Student: The target is L-threonylcarbamoyladenylate synthase, with this sequence: MPDTYDLSDSAQLLAGMRQARQAIGRGELVIVPTDTVYGVAADAFSAAAVAKLLSAKGRDRTSPPPVLIANRAMATALAEHLPESLDPLLEMHWPGPLTIIVRARPSLGWDLGDTNGTVALRIPAHPLTAELLEDTGPLAVSSANLHGMPAPHTAGRAAGMIGGAVAVVLDAGEVGEGYEPHEKQNGSTIIDASRDDGLLRIVRQGVLSEETIRELVGDDALTVDAPEAEPPVEEAPVEEPPVEEASAKDD

The starting design is a 92-residue minibinder: MKDKEKFIEILSKELKKALKKMGLEDEIDFAEKALKIILNKPDRESAKNYFRFLMFLILDKRSKMTDEEIRRYADGFFDEVYERFEEEEKKK

Co-folded model of the target and the binder:
């Protein structure tokens, strides 16, 4: 049974953040809020902790998790190169629901799985998780759902699905407010920025629309051409059906 | 590690000296704060991986070193301080 901390209570906030840092430091998993959905987090520099995360999700090494970071400097330290074509996106949507796939520095000592030399990076727009990231460094984080299940917007739903695999649950109430899913895709939008020519490819439209991306970077910065060896892309979490939709199924 | 705080103190002192030699005095306060994160790493290998990441944070585009040179420097620096700490602990 994980320990759950209600972060709206000031005493639990202090204890919860401390316990989350300590659990990460022991190589254990933590459920954390983000601006989109709740995630399950592991120390990105602990191969054993990342393996626990993949196991909790029912995934293998072909589905490496994204890495959440606290700031742009961390992206520069983890990425081999950040193409200038990204700059308008990063200025507008980092922090936010934007994930970029870049080539990782080959000299890093981490093992996220079968990454084909890439890493998916995001600066989340949730202040408590941003604070945690400053205190732990980069965390490998996936949506806190079992494979094939909707990504959770509440800590109770996250804990109900994967709470048996984690030490700590940070409950910041309902998350994802203010974002509109794209065709029930309630996670971040993912941009492949790993190409040598600096062109960007939209590989998953989440809560940031393709139109929003095009308006920021311009058509000349985008391509539809997939590389021969595509980077792994985390499967988009889905939003739960509305209550009205569930009622219709009973007929 | 029996005394992680002592190890971090030694590592911080040596890193401060190195940063001064490189003309990177403006990075010292950040480095001292960031080194404390090592207290919360579960084993030597995870701590060393984090230290390497910290060296990329500080040195990339601020030194003439290549990525491989930064990795080797970081690994050698960490290992040398760790072994010195271990030898001093044996005297107790």
């Amino acid at each position: 049974m994980p320990d759950t901390y209600d972060l709206s209570d000031s005493a639990q906030l202090l204890a919860g953040m401390r316990q989350a840092r300590q659990a990460i430091g022991r190589g254990e998993l933590v459920i954390v809020p983000t601006d989109t959905v709740y995630g399950v987090a592991a120390d990105a520099f602990s191969a054993a902790a990342v393996a626990k995360l993949l196991s909790a999700k029912g995934r293998d090494r072909t589905s490496p998790p994204p890495v959440l970071i606290a700031n742009r400097a961390m992206a520069t330290a983890l990425a081999e190169h950040l193409p200038e074509s990204l700059d308008p996106l990063l200025e507008m949507h980092w922090p936010g629901p934007l994930t970029i796939i870049v080539r990782a520095r080959p000299s890093l000592g981490w093992d996220l799985g079968d990454t084909n030399g890439t890493v998916a990076l995001r600066i989340p727009a949730h202040p408590l998780t941003a604070e945690l990231l400053e205190d732990t460094g980069p965390l490998a984080v996936s949506s806190a759902n079992l494979h094939g299940m909707p990504a959770p917007h509440t800590a109770g739903r996250a804990a109900g699905m994967i709470g048996g695999a984690v030490a700590v649950v940070l409950d910041a109430g309902e998350v994802g407010e203010g974002y509109e899913p794209h065709e029930k895709q309630n996670g971040s939008t993912i941009i492949d920025a790993s190409r040598d020519d600096g062109l960007l490819r939209i590989v998953r439209q989440g809560v940031l629309s393709e139109e929003t991306i095009r308006e920021l970077v311009g058509d000349d910065a985008l391509t539809v051409d997939a590389p021969e060896a595509e980077p792994p892309v985390e499967e988009a979490p889905v939003e739960e059906p509305p209550v009205e939709e569930a009622s219709a199924k009973d007929d | 590690m029996k005394d992680k705080e002592k190890f971090i103190e030694i590592l911080s002192k040596e890193l401060k000296k190195a940063l001064k030699k490189m003309g990177l005095e403006d990075e010292i306060d950040f480095a001292e704060k960031a080194l404390k994160i090592i207290l919360n790493k579960p084993d030597r290998e995870s701590a060393k991986n984090y230290f390497r990441f910290l060296m990329f944070l500080i040195l990339d585009k601020r030194s003439k070193m290549t990525d491989e040179e930064i990795r080797r420097y970081a690994d050698g620096f960490f290992d040398e301080v760790y072994e010195r700490f271990e030898e001093e602990e044996k005297k107790k």

What does the site look like?

Tutor: Every structure and every effect on binding here is computed, not measured. The binder's third helix lays F53 against target F45, M74, A77, L78 and P138, a largely hydrophobic patch. On the same helix, N49 and Y50 meet target F45, L57 meets target A73, M74 and A77, and F56 rests against target R105, S107 and L108. Binder D60 and D67 form salt bridges with target R105, and binder K41 forms one with target D43. Each design is compared with the incumbent, the best so far.

Student: What happens with N40K, F56H, K61P and R62K together?

Tutor: Predicted binding is about unchanged, so the starting design remains the incumbent. Binder H56 keeps the phenylalanine's contact with target R105, trades target L108 for A77, and hydrogen-bonds to target S107. Binder N40 only grazes target G25, while K40 puts a positive charge near the positive target R21. Binder loop positions 61 and 62 make no lasting contact either way. Histidine seems tolerable, though opposing effects could be cancelling.

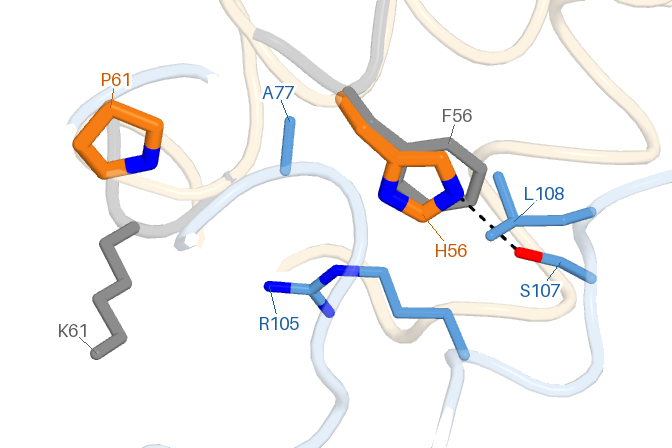
Binder F56H and K61P with target A77, R105, S107 and L108, showing old side chains in gray, new ones in orange and target residues in blue. Throughout, dashed lines are the polar contacts of just the one model drawn; the text follows the consensus of the predictions, so the two can differ.

Student: And I37Y, in the second helix?

Tutor: The modelled interaction stays about as strong, and the replacement is not kept. Binder I37 lies against target D135 and T136. The tyrosine keeps T136 and reaches target G25, hydrogen-bonding to its backbone. Meanwhile binder K41 loses its hydrogen bond to the target T136 backbone, and binder Y50 loses contact with target F45, so gains and losses may balance.

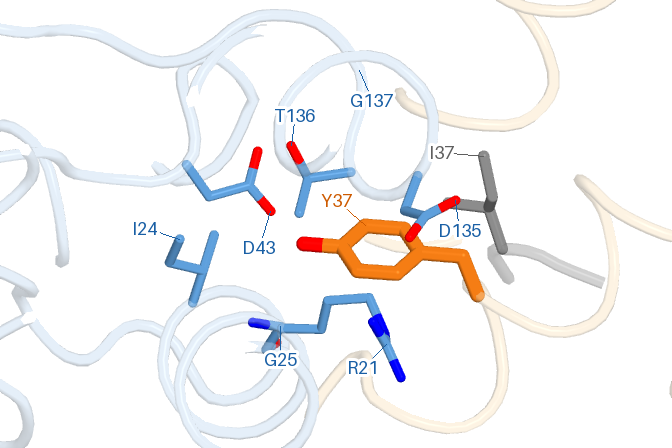
Binder I37Y with target residues including G25, D135 and T136.

Student: How about I37L, N49Q, Y50R and L57F?

Tutor: That design is expected to be a far weaker binder and is dropped. It has no reliable placement on the target, so its new contacts are unknown. The original residues touch target D135, T136, F45, A73, M74 and A77, and binder N49 also hydrogen-bonds to the target F45 backbone. With so much of the interface altered, no single replacement can be blamed.

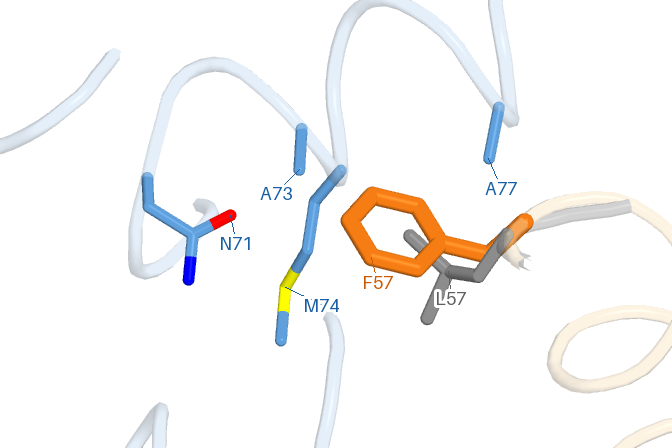
Binder L57F, laid onto the earlier design's pose, with target N71, A73, M74 and A77.

Student: What do the binder loop replacements D43N and D60Y do?

Tutor: Predicted binding is reduced, and neither is kept. Binder Y60 lies against target T76 and R105, but cannot form the aspartate's salt bridge with R105. Binder N49 also loses its hydrogen bond to target F45, and binder F56 its contact with target S107. Binder position 43 makes no consistent contact before or after, so the lost charge pair is the likelier cause, though it is not isolated.

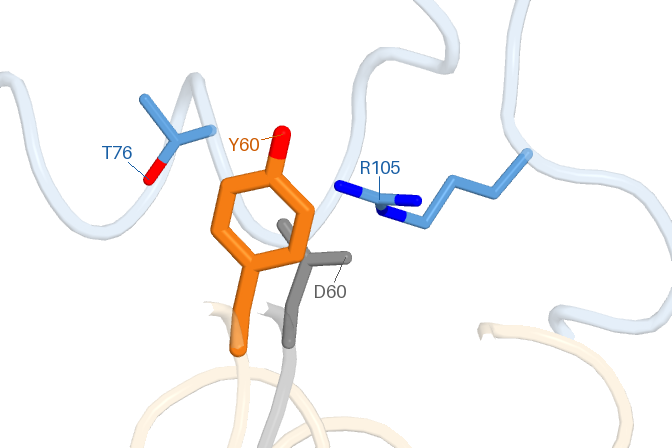
Binder D60Y with target T76 and R105.

Student: What about F56K on its own?

Tutor: The modelled interaction gets much weaker, so the incumbent stands. The phenylalanine covers target R105, S107 and L108, whereas the lysine design finds no dependable pose. Plausibly it suffers both from losing a flat ring and from bringing a positive charge next to that arginine.

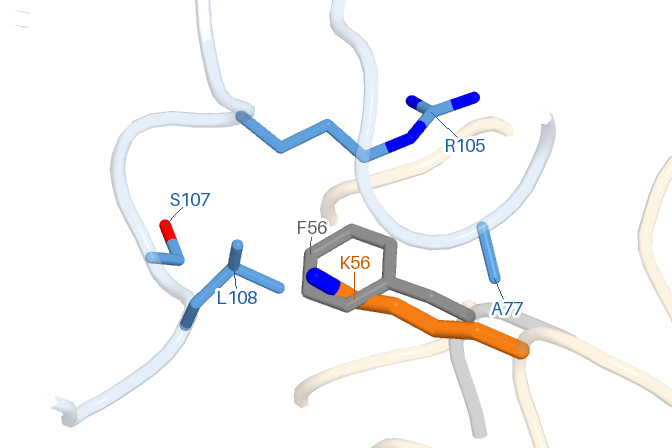
Binder F56K with target A77, R105, S107 and L108.

Student: How does K41T fare?

Tutor: It is expected to be a weaker binder and is set aside. From its loop, binder K41 makes a salt bridge with target D43 and a hydrogen bond to the target T136 backbone. Threonine merely brushes target G25 and D43, probably because it lacks both the reach and the charge.

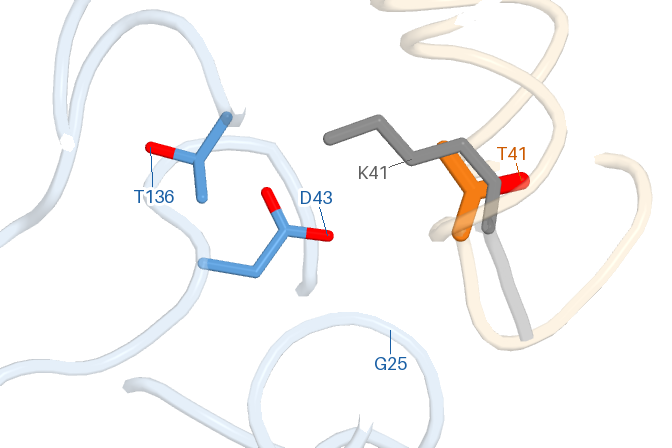
Binder K41T with target G25, D43 and T136.

Student: And F56L?

Tutor: Predicted binding is reduced, so phenylalanine stays. Of target R105, S107 and L108, the leucine retains only R105. Being hydrophobic is apparently not enough here. A flat ring, which histidine also has, may be better at lying along an arginine while reaching its neighbours.

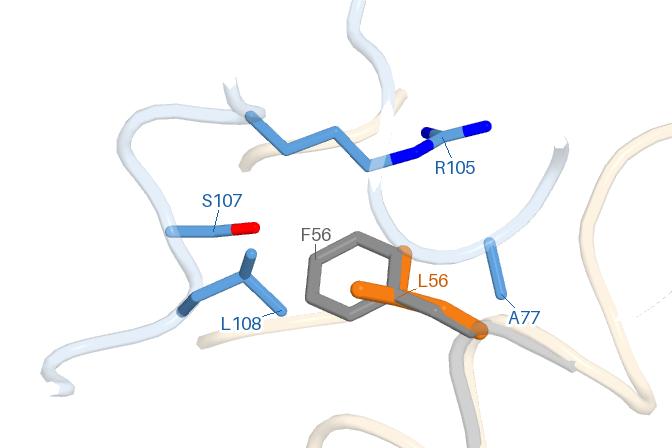
Binder F56L with target A77, R105, S107 and L108.

Student: What does K41L give?

Tutor: A much weaker modelled interaction, and the incumbent holds. Like threonine, leucine only skims target G25 and D43, without the lysine's salt bridge or hydrogen bond. Binder N49 also loses its hydrogen bond to target F45, and binder F56 its contact with target S107. Both replacements suggest that this acidic spot favors a long, positive side chain, and a greasy one may suit it especially poorly.

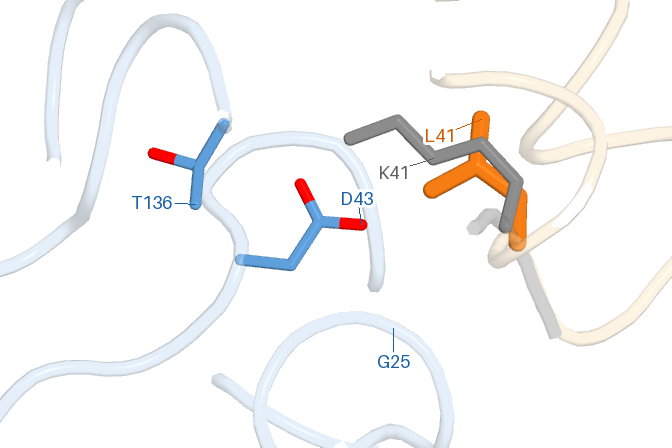
Binder K41L with target G25, D43 and T136.

Student: What about I37V with D43F in the binder?

Tutor: Predicted binding is improved, and this design becomes the incumbent. The contacts do not explain why. Binder V37 keeps target T136 but gives up D135, binder position 43 has no stable contact as either residue, and binder K41 loses its hydrogen bond to target T136. The credit belongs to the pair, and both carry forward.

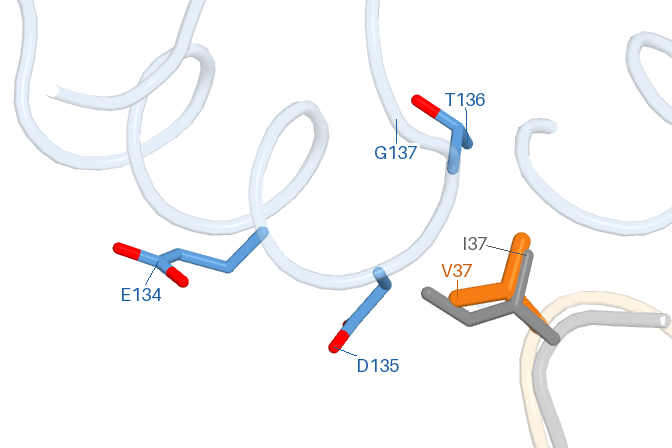
Binder I37V with target E134, D135, T136 and G137.

Student: On that background, what happens with L57G and D67L?

Tutor: The design is expected to be a far weaker binder and is discarded. It cannot be placed with confidence. Glycine removes the side chain that meets target A73, M74 and A77 and may loosen the third helix, while leucine in the fourth helix cannot make the salt bridge with target R105. Either loss, or both, could be responsible.

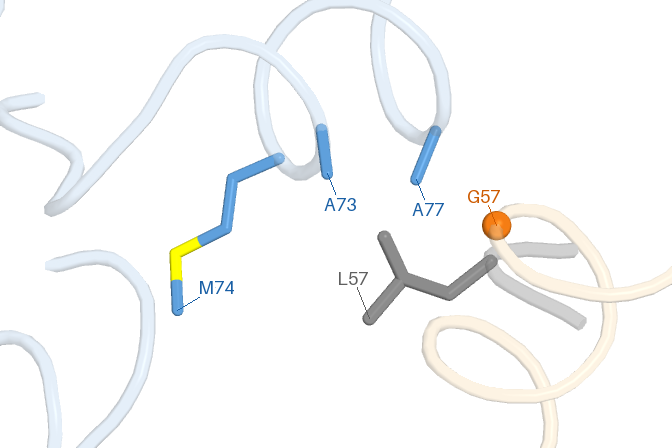
Binder L57G with target A73, M74 and A77.

Student: And Y50L alone?

Tutor: Predicted binding is greatly reduced, so the tyrosine stays. Binder Y50 sits against target F45, and with leucine no trustworthy pose emerges. The likely inference is that a broad aromatic ring suits that phenylalanine better than a smaller, branched side chain does.

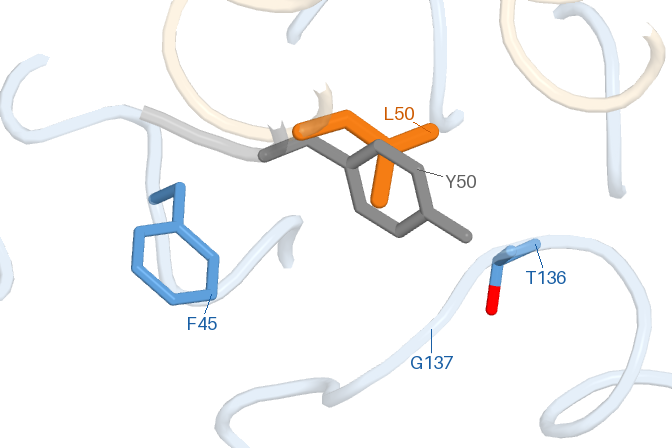
Binder Y50L with target F45, T136 and G137.

Student: How do binder S46N and F56L do together?

Tutor: The modelled interaction gets much weaker, and neither is kept. In the incumbent, binder S46 hydrogen-bonds to target D43, whereas N46 instead touches the target's own S46. Binder F56 here contacts target A77, R105, S107 and L108, and leucine again keeps only R105. Binder D67 gains packing against target R105, but binder Y50 loses target F45. F56L is unfavorable alone on the earlier background, so it probably contributes, while the share of S46N is uncertain.

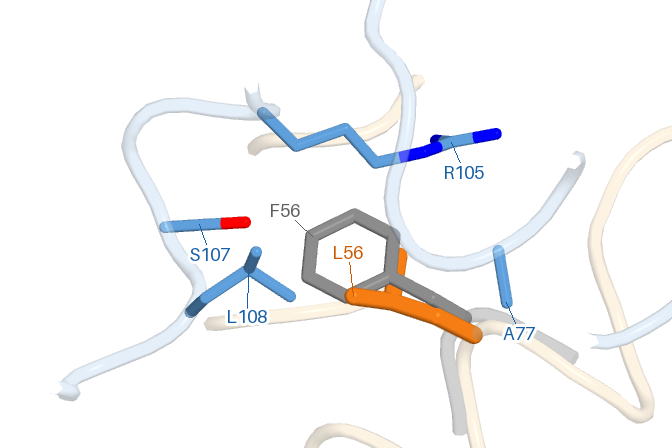
Binder F56L with target A77, R105, S107 and L108.

Student: What about P42N, in the loop?

Tutor: This design is expected to be a stronger binder and takes over as the incumbent. Binder P42 hardly reaches target G25 in the previous incumbent. N42 rests against target G25 and R26 and makes a backbone-to-backbone hydrogen bond with G25. Proline has no backbone NH and restricts a loop's shape, so replacing it may let this loop settle closer. Binder V37 also gains target D135, and binder F43 now lies against target R26.

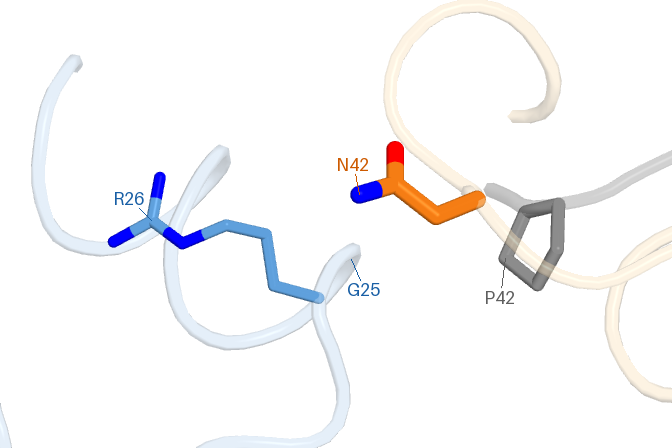
Binder P42N with target G25 and R26.

Student: And N42P with F56E?

Tutor: Predicted binding is sharply reduced, so the incumbent stays. Restoring proline removes the hydrogen bond to target G25 and the contact with target R26. Binder V37, F43 and R52 lose their contacts with target D135, R26 and L108, respectively. Binder E56 keeps target A77 and R105 and adds a salt bridge to the latter, but loses target S107 and L108. Undoing P42N probably explains part of the drop, and the new charge pair does not make up for the losses.

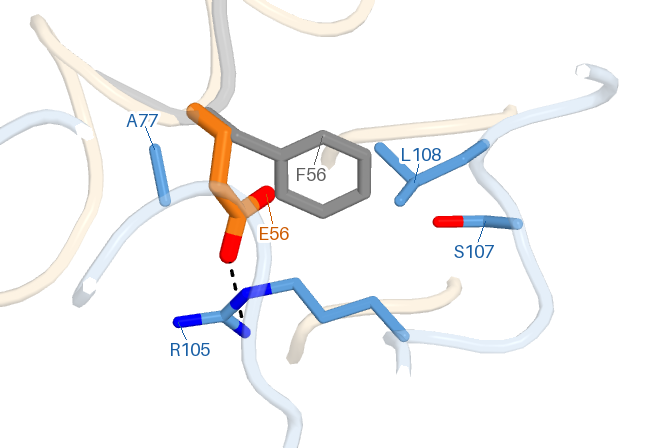
Binder F56E with target A77, R105, S107 and L108.

Student: What comes of E5K, F7L, R71V and F85W?

Tutor: The modelled interaction gets stronger, and all four enter the incumbent. Binder V71, in the fourth helix, touches target S107 as the arginine does. Binder positions 5 and 7 in the first helix, and 85 in the fourth, have no persistent target contact before or after. Elsewhere, binder S46 gains target F45, binder N49 meets target G109 and hydrogen-bonds to its backbone, and binder F56 loses target S107. The binder may be seated a little differently, but no one replacement can take the credit.

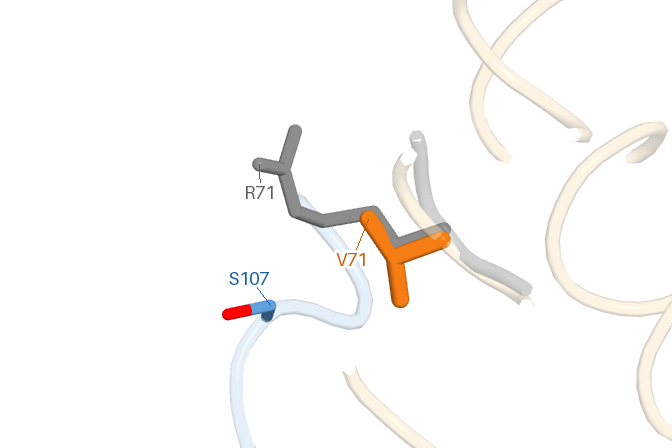
Binder R71V with target S107.

Student: Which design is best overall?

Tutor: The one carrying E5K, F7L, I37V, P42N, D43F, R71V and F85W. It is expected to be a far stronger binder than the start, and its interface is predicted with confidence. Its sequence is: MKDKKKLIEILSKELKKALKKMGLEDEIDFAEKALKVILNKNFRESAKNYFRFLMFLILDKRSKMTDEEIVRYADGFFDEVYERWEEEEKKK

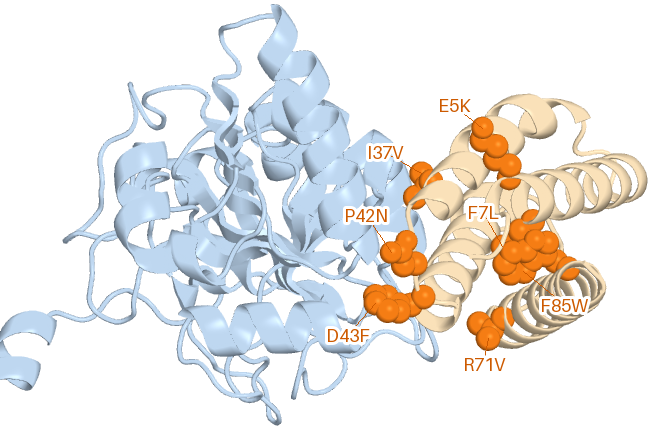
The final complex, with the target in pale blue, the binder in pale orange and side chains that differ from the start as orange spheres.

Student: So what does this target want from a binder?

Tutor: The predictions favor a hydrophobic face on the binder's third helix, with F53 and L57 on the patch around target M74 and A77, an aromatic Y50 against target F45, and a flat ring at 56 beside target R105 and L108. Single replacements support binder positions 50 and 56, whereas F53 is never varied and L57 changes only alongside others.

Around that face, they favor complementary charges: binder K41 for target D43 and, less certainly, acidic binder residues at 60 and 67 for target R105. They also prefer asparagine to proline at binder 42, where the backbone pairs with target G25. Binder N49 and R52 add hydrogen bonds to the target's backbone, while binder positions 37 and 71 appear more permissive.

The predictions argue against leucine or a charged residue at binder 56, leucine at 50, and threonine or leucine at 41. Stripping the side chain from binder 57 or the charge from 60 or 67 also looks risky, though that evidence comes from combined replacements.